The target was the dinitrogenase iron-molybdenum cofactor biosynthesis domain-containing protein from Skermanella.

Target sequence: MRFALTSLDLETVTPHAGRCRSFLVFEAEAGDEPVKVKDLLLAEDQIFHVFESDGPHPLDEVKVVITGNAREKFIKKCASRGIQAVLTSETDPVAAIKGFFAGTLPAPAPLPEKCDHDH

Starting minibinder sequence: MRYRKELDGYTIWAAPSDDNDLIVAVENQDDGRVEYYIAPVESYEGLLEKVERKALELIQKLRNQ

Backbone model:
């Protein structure tokens, strides 16, 4: 099956799934070593935050999206297209995929505090 | 080339893709908004300076939102 991992640096798993345009794509099955397939770069109008069409989307080729964190809207958008969104604090893409199959992924870090003006 | 810098509450990321596009992404650390510059790498000469110029443009774009 194919995995997409949100990656702002195209090396590690990063947060901000709903606004991320850059993904690492891997192919893996349980018990196998994950294999890097490609970098996937979304156009601005393909970011899930703004993509409202039922038509084809580049992420439709994956079964699972792994991310450092995501808001509920992103998770629901993935689910509506048959894609499982998985949140984790694991930053290594290979370890994240292996942890998904093993059921051992660490919990995601808390989302950053928004616009904290005087705390 | 891989680049990461924090500036004034923004994180700046830059890397080439496997299709030889330059990706410059700027993250607002407070609310998670991200802006991107994506373009083919035509020359590696002065690339760091280009990354930094594009990052400042993206920071300004985020500030104007």
């Amino acid at each position: 099956m194919r995995f997409a991992l949100t990656s702002l640096d195209l090396e590690t798993v990063t947060p901000h799934a709903g606004r991320c345009r850059s993904f690492l794509v891997f192919e893996a099955e349980a018990g196998d070593e994950p294999v890097k397939v490609k970098d996937l770069l979304l156009a601005e109008d393909q970011i899930f935050h703004v993509f409202e069409s039922d038509g084809p989307h580049p992420l439709d080729e994956v079964k699972v999206v792994i991310t450092g964190n995501a808001r509920e809207k992103f998770i629901k958008k993935c689910a509506s297209r048959g894609i499982q969104a998985v949140l984790t604090s694991e930053t290594d893409p290979v370890a994240a995929i292996k942890g998904f199959f093993a059921g051992t992924l660490p919990a995601p870090a808390p989302l950053p505090e928004k616009c904290d003006h005087d705390h | 080339m891989r680049y990461r810098k924090e500036l004034d509450g923004y994180t700046i990321w830059a890397a080439p893709s496997d299709d030889n596009d330059l990706i410059v992404a700027v993250e607002n650390q407070d609310d998670g908004r991200v802006e991107y510059y994506i373009a083919p790498v035509e020359s590696y000469e002065g690339l760091l300076e280009k990354v930094e110029r594009k990052a400042l443009e993206l920071i300004q774009k985020l500030r104007n939102q």

All structures and effects on binding were computed, not measured.

## Variant 1: E27H/V34W

E27H/V34W was a poorer predicted binder than the starting design, which remained the parent sequence. Binder E27 had hydrogen-bonded to target H16, while V34, on the next strand, had grazed target L8, H16 and R19. The variant could not be placed reliably on the target, so its contacts offered no explanation.

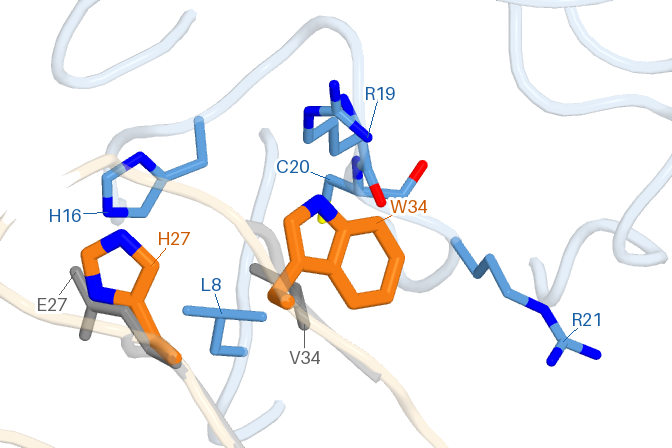
E27H/V34W overlaid on the parent pose near target L8, H16 and R19, with old side chains in gray, new ones in orange and target residues in blue. Only one of the repeated predictions is pictured each time, with dashes for its possible hydrogen bonds; the discussion ignores those that don't recur across predictions.

## Variant 2: W13Y

W13Y gave a large predicted gain and was carried forward. On the binder's second strand, tryptophan had rested against target L8, D9 and T14, and tyrosine kept only L8 and D9. Elsewhere, binder E27 gained contact with target L8, and binder Y36 settled against target S22. The smaller ring may have let the neighboring strands sit closer to the target.

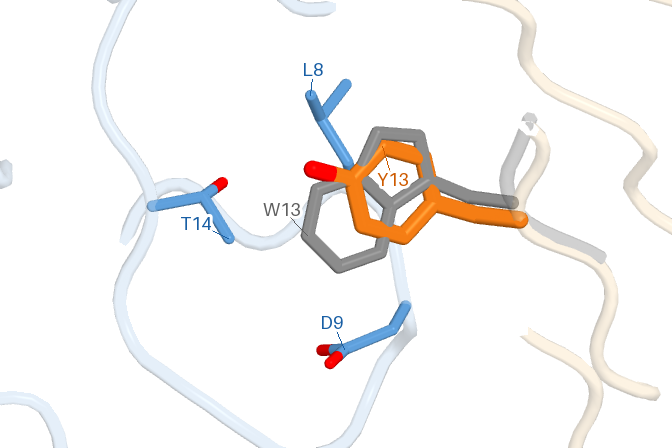
W13Y beside target L8, D9 and T14.

## Variant 3: I23L

I23L was predicted to strengthen binding and joined the parent sequence. This third-strand side chain switched from target L41 to L10, while binder I38 took up the contact with L41. Binder Y36 lost its hydrogen bond and packing with target S22. Moving the side chain's branch point outward apparently let the binder cover both target leucines, which may have outweighed the lost polar contact.

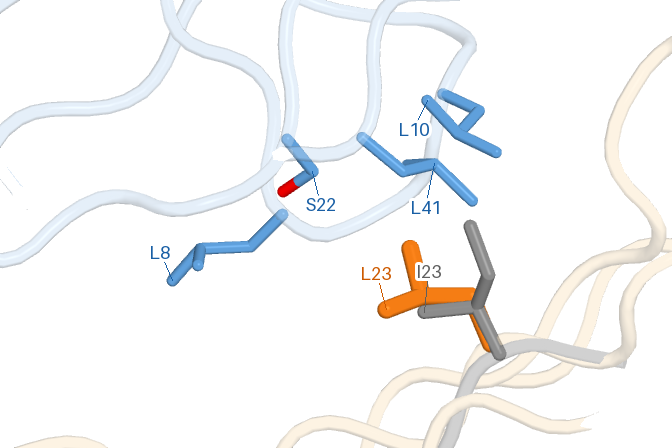
I23L among target L8, L10, S22 and L41.

## Variant 4: Y13W/E27F

The predicted effect of Y13W/E27F was negative, and neither mutation was kept. Tryptophan touched target L8 and D9, as tyrosine had. Binder F27 retained glutamate's contact with target L8 but lost both the packing and the hydrogen bond with target H16. Given variant 2, the return to tryptophan could have explained the loss by itself, so the role of F27 stayed open.

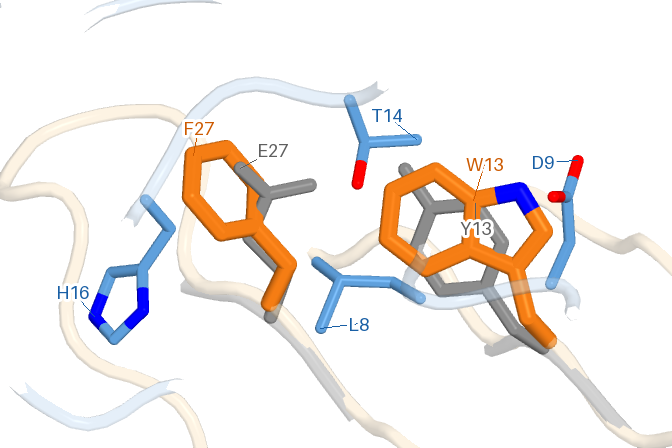
Y13W/E27F with target L8, D9, T14 and H16.

## Variant 5: A25E

A25E caused a large predicted loss and was dropped. The alanine, on the binder's third strand, had only brushed target L8. No dependable complex emerged for the variant, but a long, charged side chain would plausibly fit badly beside that leucine, where it might be crowded and cut off from water.

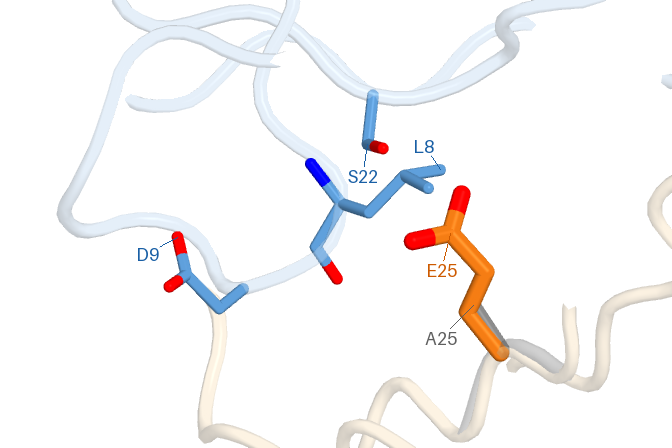
A25E overlaid on the parent pose near target L8, D9 and S22.

## Variant 6: D18V/D31M

D18V/D31M was a much poorer predicted binder, leaving the parent sequence unchanged. Both positions lay in binder loops. D18 had rested against target K38 and D39 and hydrogen-bonded with D39 despite their like charges, while D31 had sat near another acid, target D116. Valine cannot make side-chain hydrogen bonds, which may have mattered, but the variant's placement was uncertain and the two mutations could not be separated.

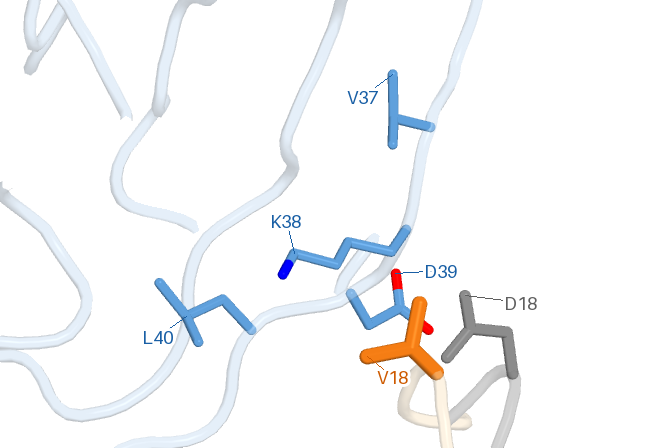
D18V overlaid on the parent pose near target K38 and D39.

## Variant 7: S17T/E42P

S17T/E42P was predicted to weaken binding and was set aside. On the second strand, binder S17 had touched target D39, whereas threonine met target L10 and L41. Binder position 42, in a loop, made no consistent target contact as either residue. The shift away from D39 may have been costly, though proline could also have altered its own loop.

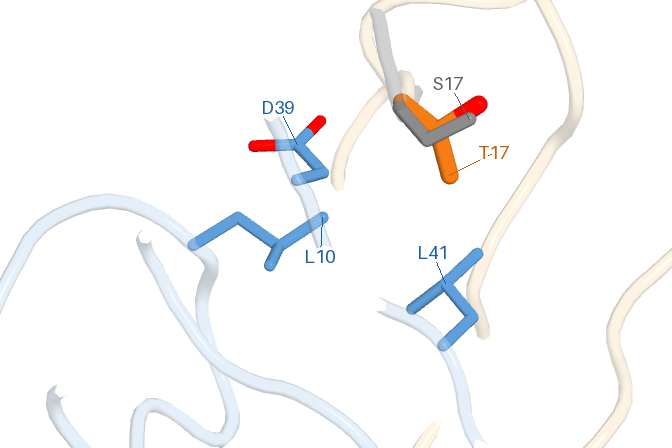
S17T beside target L10, D39 and L41.

## Variant 8: D31Y

D31Y had a strongly negative predicted effect, so the aspartate stayed. The mutation removed a like charge near target D116, yet left the binder without a well-defined position on the target. The contacts did not explain this. Aspartate may have supported the binder's loop conformation, which would also fit variant 6.

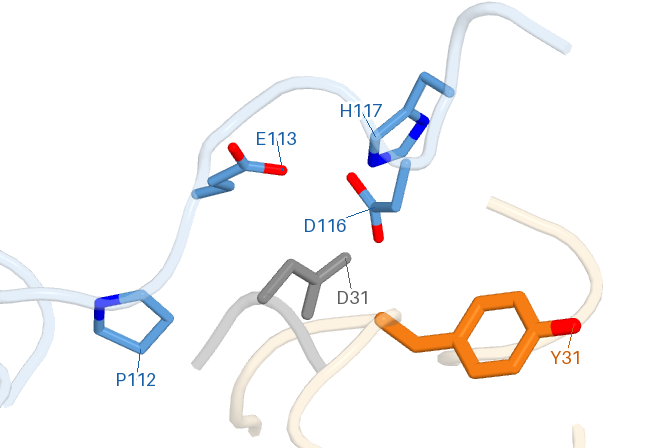
D31Y overlaid on the parent pose near target P112, E113, D116 and H117.

## Variant 9: Y13H/A25M

Y13H/A25M was predicted to weaken binding greatly and was not retained. Binder Y13 had lain against target L8 and D9, with A25 at the edge of L8, and the variant's contacts were too uncertain to interpret. As with A25E, a long side chain at position 25 may have lacked room, although histidine could have contributed.

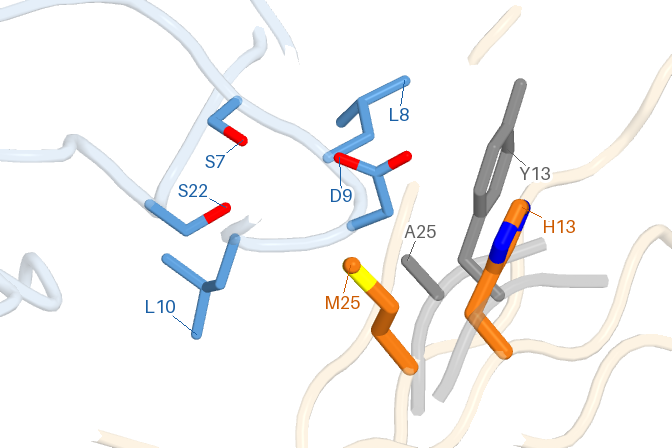
Y13H/A25M with target L8, D9, L10 and S22.

## Variant 10: E27Y/V34I

E27Y/V34I produced a predicted loss, and the parent sequence stood. Binder Y27 preserved the hydrogen bond and packing with target H16 but no longer reached target L8. Binder I34 touched L8 and H16 just as valine had. These small differences did not clearly account for the result, but keeping the bond to H16 was evidently not sufficient.

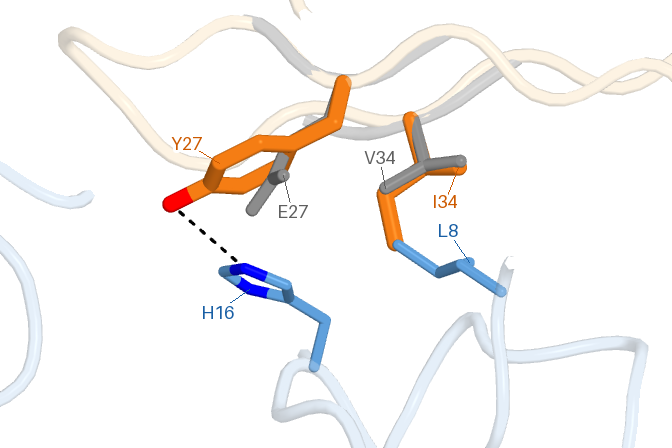
E27Y/V34I beside target L8 and H16.

## Variant 11: I38E

I38E made a much poorer predicted binder and was discarded. The fourth-strand isoleucine had covered target L41, and glutamate exchanged that contact for a salt bridge with target R21. Binder Y36 regained a hydrogen bond to target S22 but lost contact with target C20. Nonpolar packing here seemed to be worth far more than the new polar interactions.

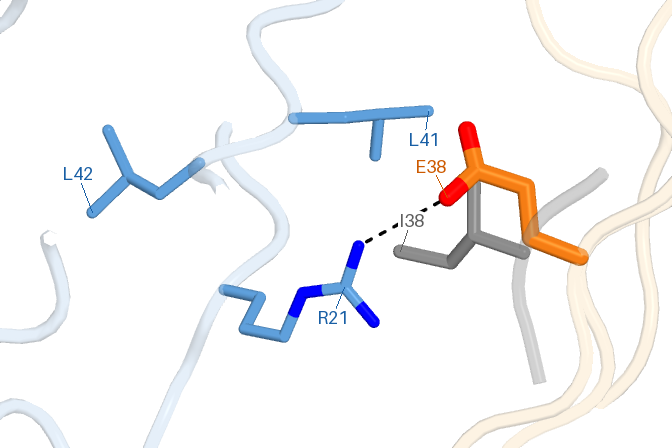
I38E near target R21, L41 and L42.

## Variant 12: P16I/Y36F

For P16I/Y36F the predicted effect was positive, and both mutations entered the parent sequence. On the fourth strand, F36 kept the ring's contacts with target L8, C20 and R21 while giving up tyrosine's hydrogen bond to the R21 backbone. Binder position 16 only skimmed the target before and after.

Binder D21, L23 and I38 gained contacts with target L41, S22 and R21, respectively, while binder V34 lost target L8. Either removing the hydroxyl or relieving the second strand of a proline could have allowed this resettling.

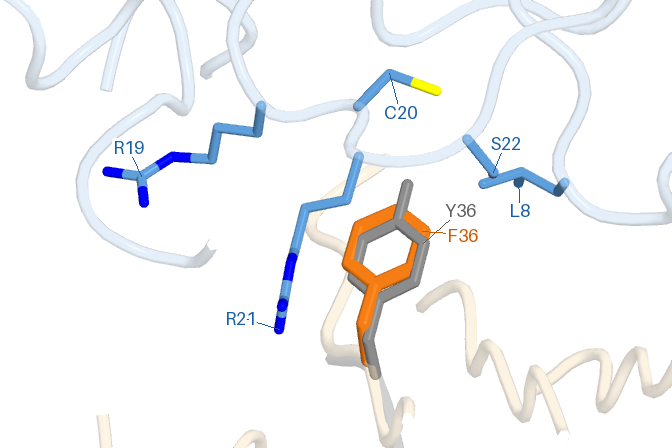
Y36F among target L8, C20, R21 and S22.

## Variant 13: I38L

I38L led to a predicted loss, so isoleucine was retained. Leucine still touched target R21 and L41, but binder D21 parted from target L41 and binder L23 from target S22. Shape therefore seemed to matter as well as hydrophobicity, perhaps because beta-branched isoleucine better suited this strand and the packing around it.

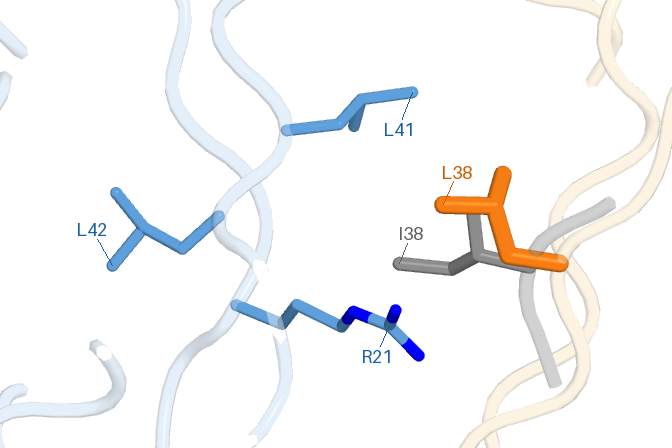
I38L near target R21, L41 and L42.

## Variant 14: D21K/E27L

D21K/E27L was a better predicted binder and became the parent sequence. Both mutations lay on the third strand. K21 kept the contact with target L41, and L27 lay against target H16 without glutamate's hydrogen bond, while binder V34 lost touch with H16. Both new side chains offered more nonpolar surface, and together they removed two acids, either of which might have helped. Neither mutation was tested alone.

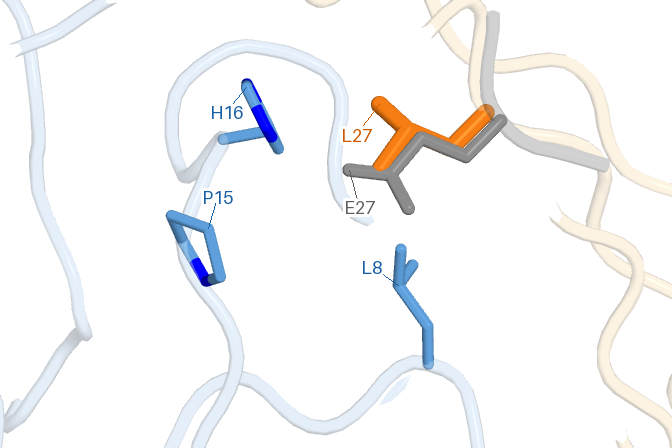
E27L beside target L8, P15 and H16.

## Variant 15: S17F

S17F was predicted to weaken binding sharply and was rejected. Serine had touched target D39 and L41, whereas phenylalanine met target L10 and L41. Next door, binder D18 lost its hydrogen bonds with target D39 and its contact with target K38. The bulky ring probably displaced that loop. Threonine had made a similar shift away from D39 in variant 7.

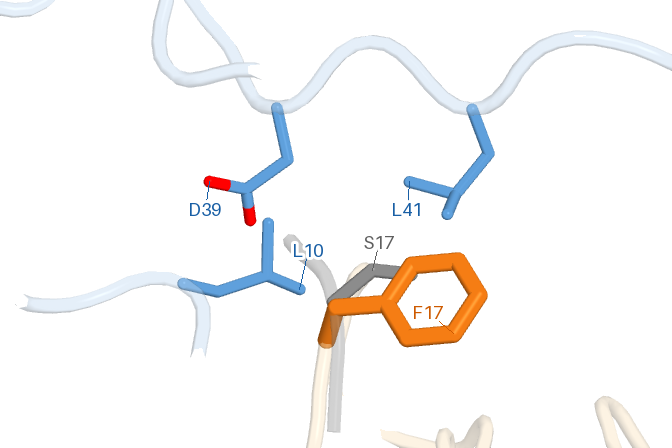
S17F beside target L10, D39 and L41.

## Variant 16: G32S/F36W

G32S/F36W brought a large predicted loss, and neither mutation was carried forward. The backbone hydrogen bond of binder residue 32 moved from target H16 to R19. W36 kept phenylalanine's contacts with target L8, C20 and R21, but binder L23, A25 and I38 lost target S22, L8 and L41, respectively, while binder A15 gained target D9. The larger ring may have propped the sheet away, or replacing glycine may have distorted the fourth strand.

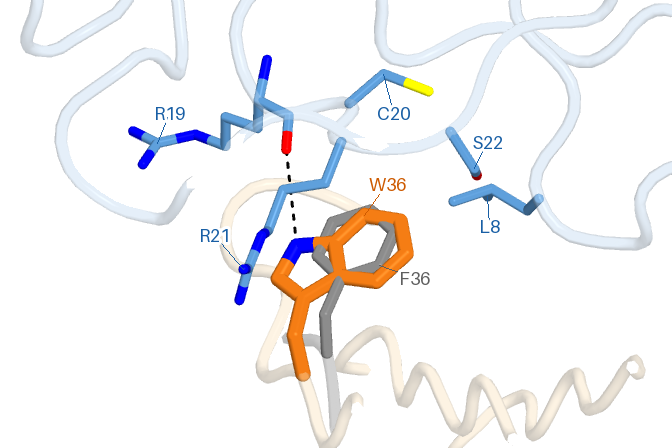
F36W among target L8, R19, C20 and R21.

## Variant 17: Y13Q/I16V

The predicted effect of Y13Q/I16V was roughly neutral, and the parent sequence was kept. Binder Q13 held on to target D9 but not L8, and V16 lacked even isoleucine's glancing contacts with target L10 and D39. An aromatic ring at position 13 thus appeared dispensable in this setting, unless the two mutations offset each other.

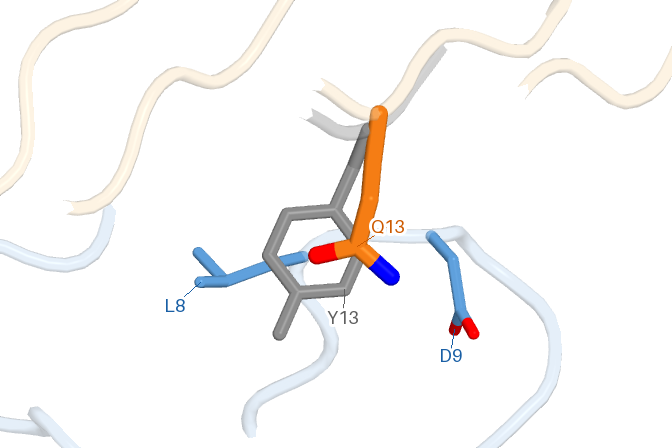
Y13Q beside target L8 and D9.

## The final design and what the predictions favored

The best design was variant 14, a much better predicted binder than the start, with a confidently modelled interface. It carried W13Y/P16I/D21K/I23L/E27L/Y36F.

Final sequence: MRYRKELDGYTIYAAISDDNKLLVAVLNQDDGRVEFYIAPVESYEGLLEKVERKALELIQKLRNQ

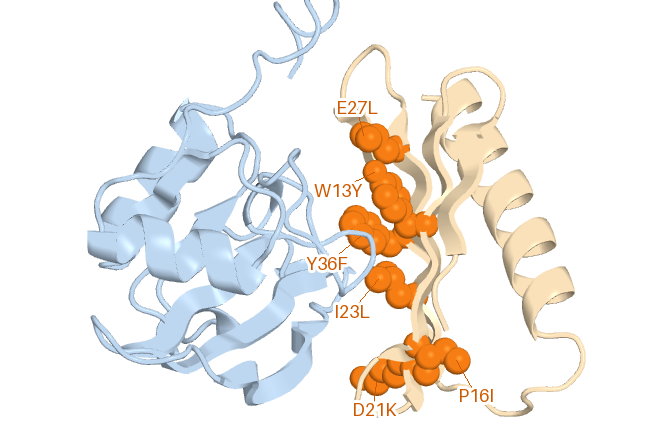
The final complex, with the target in pale blue, the binder in pale orange and side chains that differ from the start as orange spheres.

The predictions favored a mostly nonpolar sheet face fitted closely against target L8, L10, H16, C20, R21 and L41. Single mutations supported tyrosine over tryptophan at binder position 13, leucine over isoleucine at 23, and isoleucine over leucine or glutamate at 38. Binder F36 against target L8, C20 and R21, L27 against target H16, and K21 against target L41 also belonged to the favored set, along with the peripheral I16, but each arrived as part of a pair.

Around that face, the predictions favored keeping binder S17 and A25 small, D18 hydrogen-bonded to target D39, and D31 in its loop. The case for D18, like that for G32 with its backbone bond to target H16, rested on contacts and paired mutations. The changes to avoid were bulk at 17 and probably at 25 and 36, an acid at 25 or 38, and replacement of D31. Across the sheet, well-fitted packing generally appeared to count for more than an added side-chain hydrogen bond or salt bridge.